# Shaping a nanobody against CheW

The surface this nanobody covers on the chemotaxis protein CheW, from Lutispora saccharofermentans, is made of strands, a short helix and nearby loops. Every structure and binding effect described here comes from prediction, not experiment.

The target: MNYTDKNNQFVVFELDNEEYGIDILRVKTIEKMSNITRVPKTALYIKGVINLRGEIVPIIDLREKFNLDKKEESENTRIIIVYVDDINVGLIVDSASKVIEISNDMIELPPESLGNTEQNNIYGIGKVDDKIITLLDVKKLLNV

The starting nanobody: EVQLVESGGGLVQAGGSLRLSCVASGIDIDDHLMAWYRQPPGNERDWVATISADTTLYADSVKGRFTVSRDNAKNTLYLQMNSLEPEDTATYYCWDSFRRIWGQGTLVTVSS

Predicted starting complex, target first:
């Protein structure tokens, strides 16, 4: 059985008690927090860089990028390393809790009337059971 | 050619244990995000467990009973299944996120 063309699986993570999803095919790995080297004179949401097994990976604080309240690091805090178009970037999230399959029928596009320019980062809205999961477009999130 | 090949399935009594293996060829699995799924007879595929570099995640139905691990020297992903229940009966598949590739599956049957 080969499901390569029907893979609708997402890593689910939390920011500010809301659930978000990233296409698992964009996720390289999920790391615990490590020491981040600050890079001066960058946007506030650019936390710095890490050395990931010999590769320098920039780290984005998603709470900062989404203008959410700051949160102190906890034992659940994770860095999701995403890979798109030869770029590795780490995303700090409150937690990464599960992987879920959302069939295409259960993914709705965001309404165009809500201003696509303000919701560029959203791939869709997934409905699973009684939950709403905001699915992020990693490529647009990273402006690549 | 890139392949994932599962093995270790079989018939086991409830309360028993099995260890599934997924051997990769044509790629190095390193710290790829990889997962185990299962498809019970007549049902949809269910996520079981995920492993990445420093993180393992489990479905609630298997937490505490199943352990995912890997051996990069053998290029192999494992699923240790303990305290098996009849509801664990399914075809088990491994999956690699980087190549979007599934194995062919290995059948686990748990009798009461």
């Amino acid at each position: 059985m080969n499901y390569t063309d029907k893979n609708n699986q997402f890593v689910v993570f939390e920011l500010d008690n809301e659930e978000y999803g990233i296409d698992i095919l964009r996720v390289k790995t999920i790391e615990k927090m490590s020491n981040i080297t600050r890079v001066p004179k960058t946007a506030l949401y650019i936390k710095g860089v890490i050395n990931l097994r010999g590769e320098i990976v920039p780290i984005i604080d998603l709470r900062e990028k989404f203008n959410l309240d700051k949160k102190e690091e906890s034992e659940n805090t994770r860095i999701i390393i995403v890979y798109v178009d030869d770029i590795n970037v780490g995303l700090i999230v409150d937690s990464a809790s599960k992987v879920i399959e959302i069939s295409n029928d259960m993914i709705e596009l965001p309404p165009e009337s809500l201003g696509n320019t303000e919701q560029n980062n959203i791939y869709g809205i997934g409905k699973v059971d009684d939950k709403i999961i905001t699915l992020l477009d990693v490529k647009k999130l990273l402006n690549v | 050619e890139v392949q994932l090949v599962e093995s270790g399935g079989g018939l086991v009594q409830a309360g028993g244990s099995l260890r599934l293996s997924c051997v990769a060829s044509g790629i190095d699995i390193d710290d790829h995000l990889m997962a185990w799924y299962r498809q019970p007879p007549g049902n949809e595929r269910d996520w079981v467990a995920t492993i990445s570099a420093d993180t393992t995640l489990y479905a609630d139905s298997v937490k505490g009973r199943f352990t995912v691990s890997r051996d990069n020297a053998k290029n192999t992903l494992y699923l240790q299944m303990n305290s098996l229940e009849p509801e664990d009966t399914a075809t088990y598949y491994c999956w690699d996120s980087f190549r979007r590739i599934w194995g062919q599956g290995t059948l686990v049957t748990v009798s009461s």

Numbering is sequential along each chain and follows no antibody scheme. Each step mutates the working design, the best so far.

## H32Y and L57F

The starting design has no reliable pose, so binder H32 in CDR1 and L57 in CDR2 have no contacts to describe. Would H32Y with L57F change predicted binding?

Yes, it strengthens, and both mutations enter the working design. Y32 rests on target K28, while F57 spreads across target I30, A96, S97, K98 and V99. Aromatic rings may suit these surfaces, though neither mutation can be credited alone.

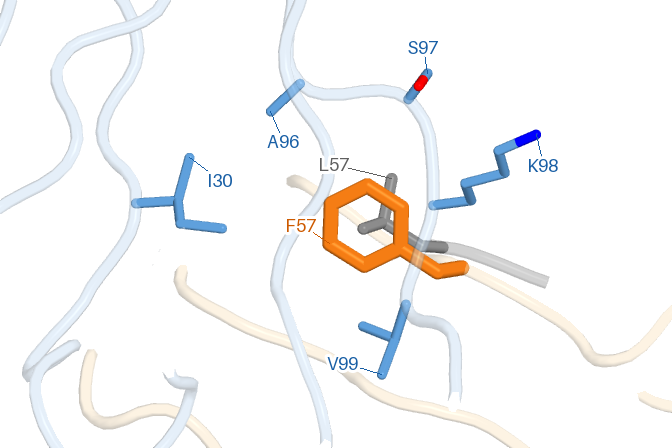
L57F beside target I30 and A96 to V99, with the old side chain gray, the new one orange and target residues blue. These views use one predicted model apiece and draw its polar contacts as dashes; the text goes by what most predictions agree on, which may be fewer bonds.

## S52A

Binder S52 in CDR2 hydrogen-bonds to target T29 and the backbone of I30. True or false: removing its hydroxyl with S52A weakens predicted binding.

False: the model binds far more strongly, and the mutation stays. A52 nestles against T29 and I30, and the backbone of binder A53 gains a hydrogen bond to T29. A small nonpolar group probably lets the loop settle better.

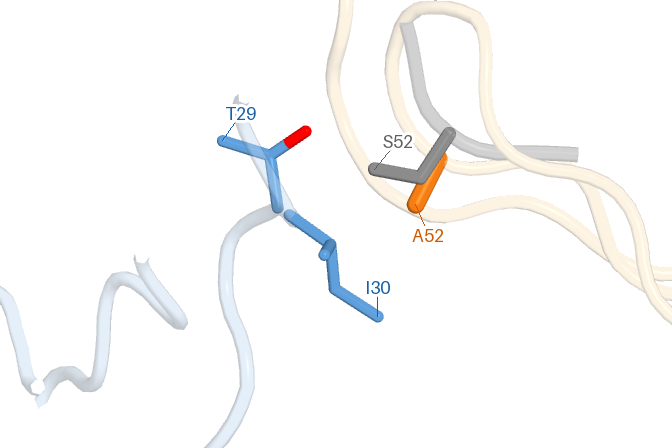
S52A with target T29 and I30.

## L33R

Binder L33 in CDR1 touches target I24 and V27 and forms a backbone-to-backbone hydrogen bond with K28. Is L33R harmful or helpful to the modelled complex?

Very harmful, so leucine stays. No dependable pose emerges, plausibly because a long, charged side chain fits poorly against these hydrophobic residues.

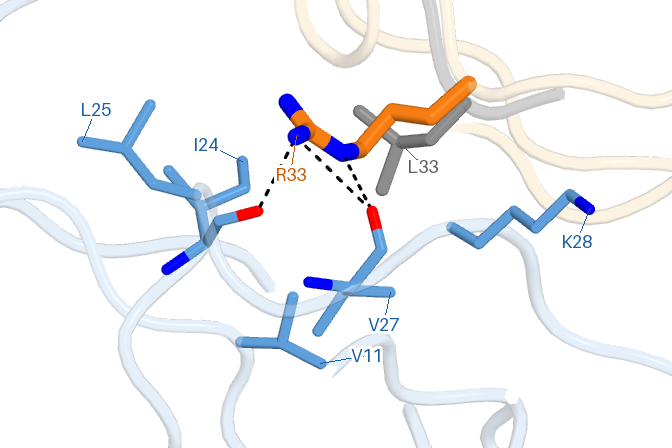
L33R with target V11, I24, L25, V27 and K28.

## Y32R and F98G

Binder Y32 lies against target K28, as does F98 in CDR3, which also touches target Y83. Is the effect of Y32R with F98G on predicted affinity positive, negative or null?

Strongly negative, and the pair is dropped. R32 only grazes K28 and G98 hardly reaches Y83, though binder D31 gains contact with target R53. Losing both rings around the lysine may be the cost, but their shares cannot be separated.

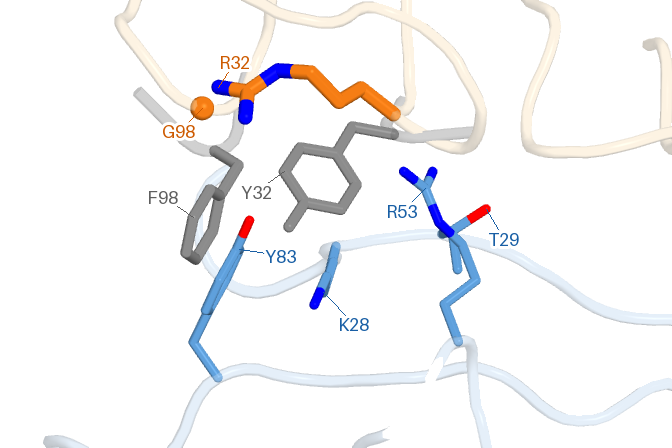
Y32R and F98G with target K28, T29, R53 and Y83.

## Y32H and S97L

Binder Y32 touches target K28, and binder S97 in CDR3 hydrogen-bonds to the backbone of target I24. Would Y32H with S97L alter computed binding?

Yes, it becomes far weaker, with no reliable pose, and neither is kept. Histidine offers less packing surface and leucine's side chain cannot hydrogen-bond, so either could be responsible.

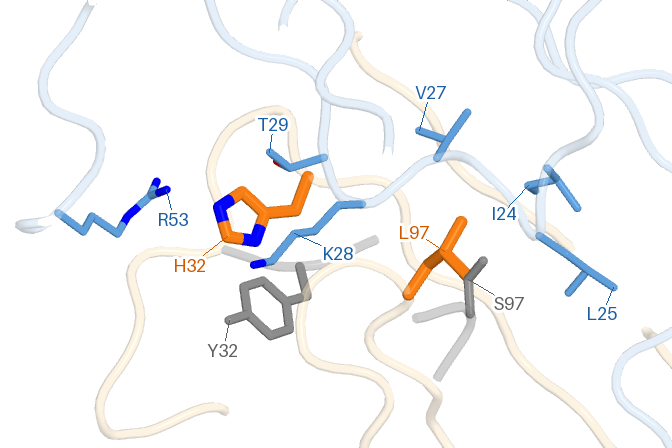
Y32H and S97L with target I24, L25, V27, K28, T29 and R53.

## F98D

The ring of binder F98 contacts target K28 and Y83. True or false: F98D makes a weaker predicted binder.

True, by a wide margin, so phenylalanine remains. D98 forms a salt bridge and a backbone hydrogen bond with K28, and other contacts appear. However, binder A53 loses its bond to target T29, and binder F57 leaves target A96. An exposed charge pair, competing with water, probably cannot replace the ring's packing.

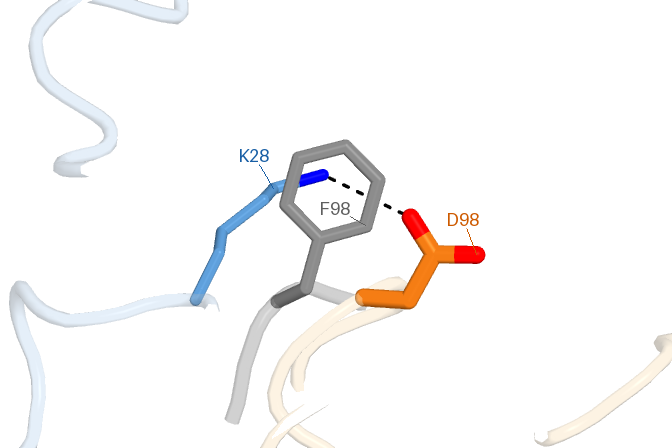
F98D with target K28, the old binder laid onto the new pose.

## F98E

Binder F98, lying on target K28 and Y83, now becomes the longer acid, glutamate. Does F98E harm or help the modelled complex?

It harms it greatly and is discarded. No trustworthy pose remains, which again suggests that this position needs a ring more than a charge opposite the lysine's.

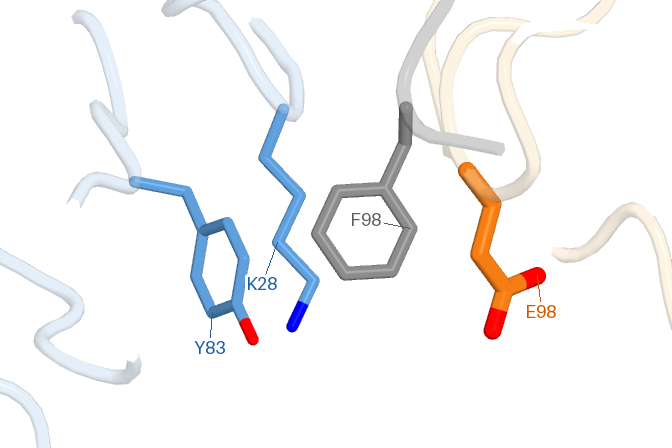
F98E with target K28 and Y83, the variant laid onto the earlier design's pose.

## A52I

Binder A52 sits against target T29 and I30. Is the predicted effect of A52I on affinity positive, negative or null?

Sharply negative, so alanine stays. I52 keeps only I30, binder A53 loses its bond to T29, and binder F57 loses target I30 and A96. The branched side chain likely crowds its neighbors: this spot seems to want something both nonpolar and small.

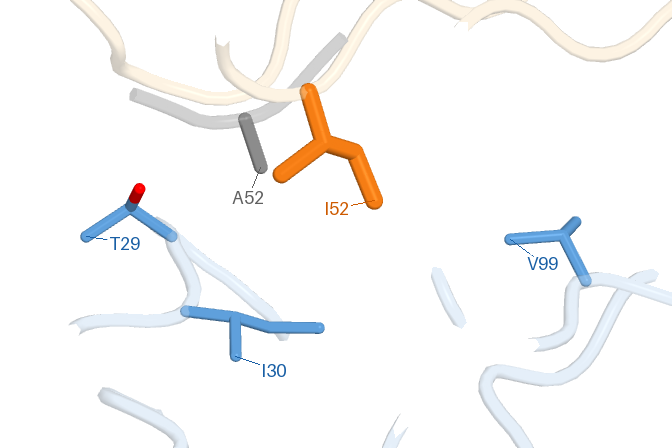
A52I with target T29, I30 and V99.

## F57W

Binder F57 covers target I30 and A96 through V99. Would F57W bind any differently in the model?

Yes, far more weakly, and it is set aside. W57 gains a hydrogen bond to the target A96 backbone but loses K98 and V99. Binder D31 gains contact with target R53, while binder W47, W95 and F98 lose target Q9, L25 and K28, respectively. The larger ring may fit less well.

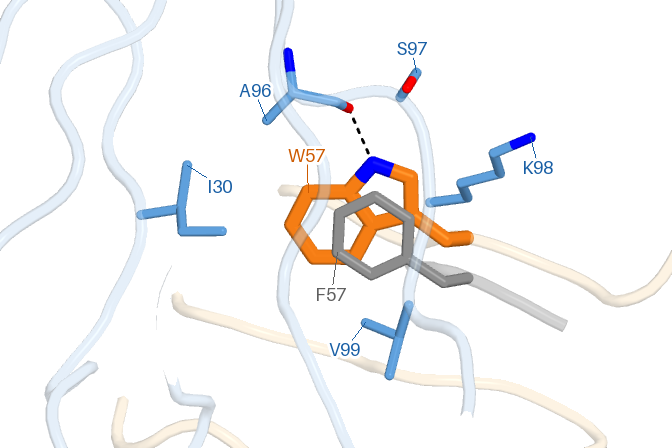
F57W with target I30 and A96 to V99.

## D31E and A53L

Binder D31 in CDR1 forms a salt bridge with target R53 and lies near the like-charged target E31. Both it and binder A53 in CDR2 hydrogen-bond through their backbones to target T29. True or false: D31E with A53L weakens predicted binding.

True, and severely, so both are dropped. The pose is no longer reliable. Either longer side chain might disturb the close approach to T29.

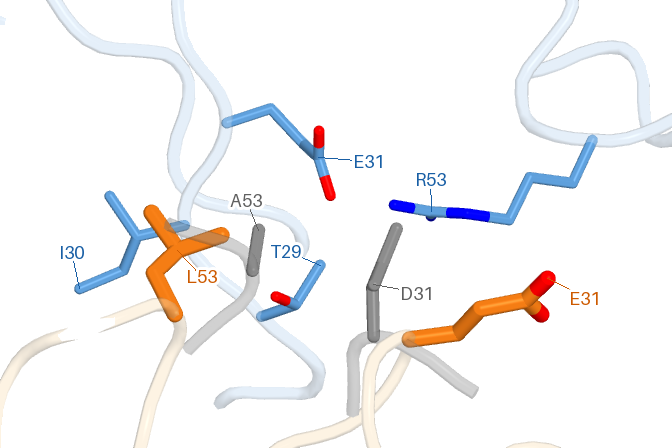
D31E and A53L with target T29, I30, E31 and R53.

## A53G

Binder A53 reaches target T29 through a backbone hydrogen bond. Is A53G harmful or helpful to the predicted complex?

Helpful, and it joins the working design. G53 keeps the same bond, so contacts alone do not explain the gain. Glycine may ease a tight fit or allow a more comfortable backbone shape.

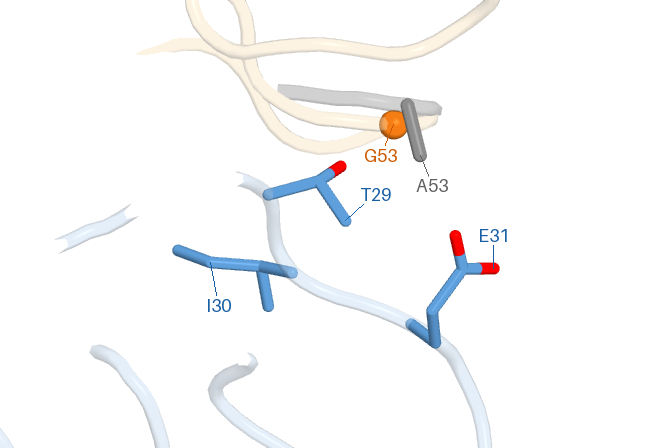
A53G with target T29, I30 and E31.

## G53L

Binder G53 holds that backbone bond to target T29. Is the effect of G53L on computed affinity positive, negative or null?

Heavily negative, so glycine stays. L53 leans on target E31 and loses the T29 bond. Binder S97 gains a bond to the target V27 backbone, and one like-charge pairing replaces another. With glycine ahead of alanine and leucine far behind, bulk seems unwelcome here.

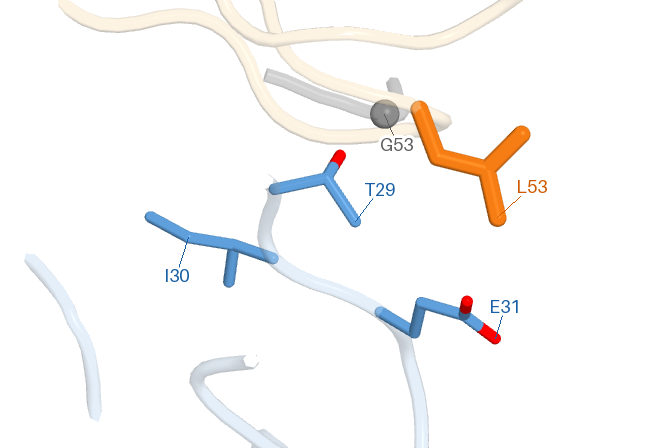
G53L with target T29, I30 and E31.

## F57W with G53 in place

Binder F57 still covers target I30 and A96 through V99. Would F57W change predicted binding now that position 53 is glycine?

Yes, it is again far weaker, and phenylalanine remains. This time W57 keeps all those partners and adds hydrogen bonds to the backbone of target A96 and S97. The contacts do not explain the loss.

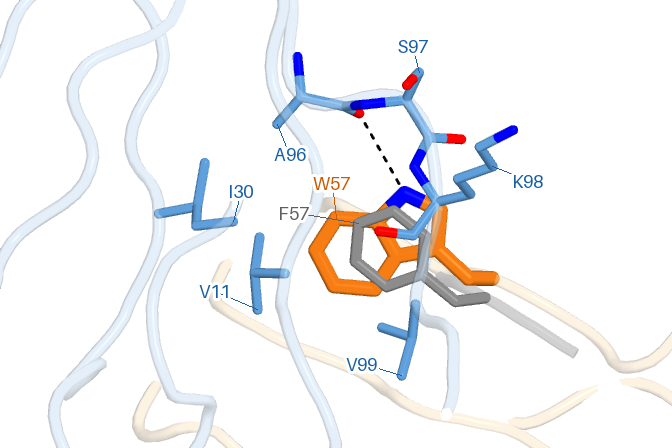
F57W with target V11, I30 and A96 to V99.

## W95V and R100I

Binder W95 and R100 in CDR3 both touch target L25, and R100 also hydrogen-bonds to its backbone. True or false: W95V with R100I weakens modelled binding.

True, drastically, and neither is kept. No reliable pose is found. The shorter side chains may leave L25 uncovered, and isoleucine lacks arginine's hydrogen-bonding group, but the blame cannot be divided.

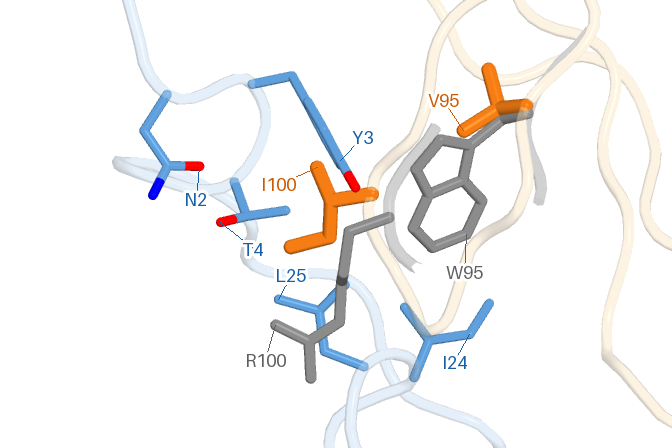
W95V and R100I with target N2, Y3, T4, I24 and L25, the variant laid onto the earlier design's pose.

## S97N

Binder S97 hydrogen-bonds to the backbone of target I24. Is S97N harmful or helpful to the computed complex?

Helpful, and it is kept. N97 bonds to the backbone of both I24 and V27, although binder W95 loses target L25. The amide's longer reach and extra bonding capacity probably account for the gain.

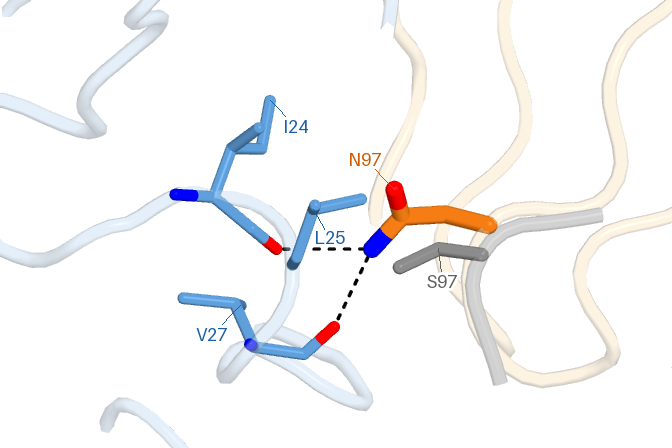
S97N with target I24, L25 and V27.

## What CheW wants from a binder

The best design carries H32Y, S52A, A53G, L57F and S97N. It has a confident modelled interface and is predicted to bind far better than the start.

Its sequence: EVQLVESGGGLVQAGGSLRLSCVASGIDIDDYLMAWYRQPPGNERDWVATIAGDTTFYADSVKGRFTVSRDNAKNTLYLQMNSLEPEDTATYYCWDNFRRIWGQGTLVTVSS

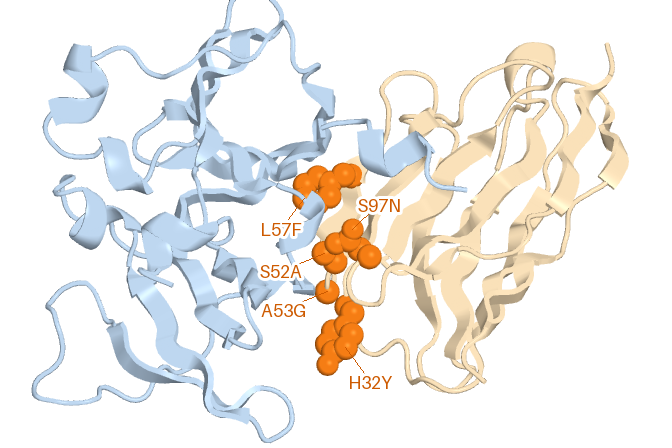
The final complex, with the target pale blue, the binder pale orange and side chains that differ from the start as orange spheres.

The predictions favor a close fit along target I24 to I30. On the binder, that means hydrophobic L33 against I24 and V27, small A52 and G53 beside T29, and polar N97 reaching the target backbone. They also favor aromatic packing, with binder Y32 and F98 around target K28 and binder F57 across target I30 and A96 to V99.

Supporting contacts come from binder D30 and D31 at target R53, R100 at target L25, and framework Y37 and W47 at target Q9, though none is tested alone.

The models argue against arginine at binder position 33, bulk at 52 or 53, tryptophan at 57 and acids at 98. On this surface, an added hydrogen bond or salt bridge does not by itself bring better predicted binding.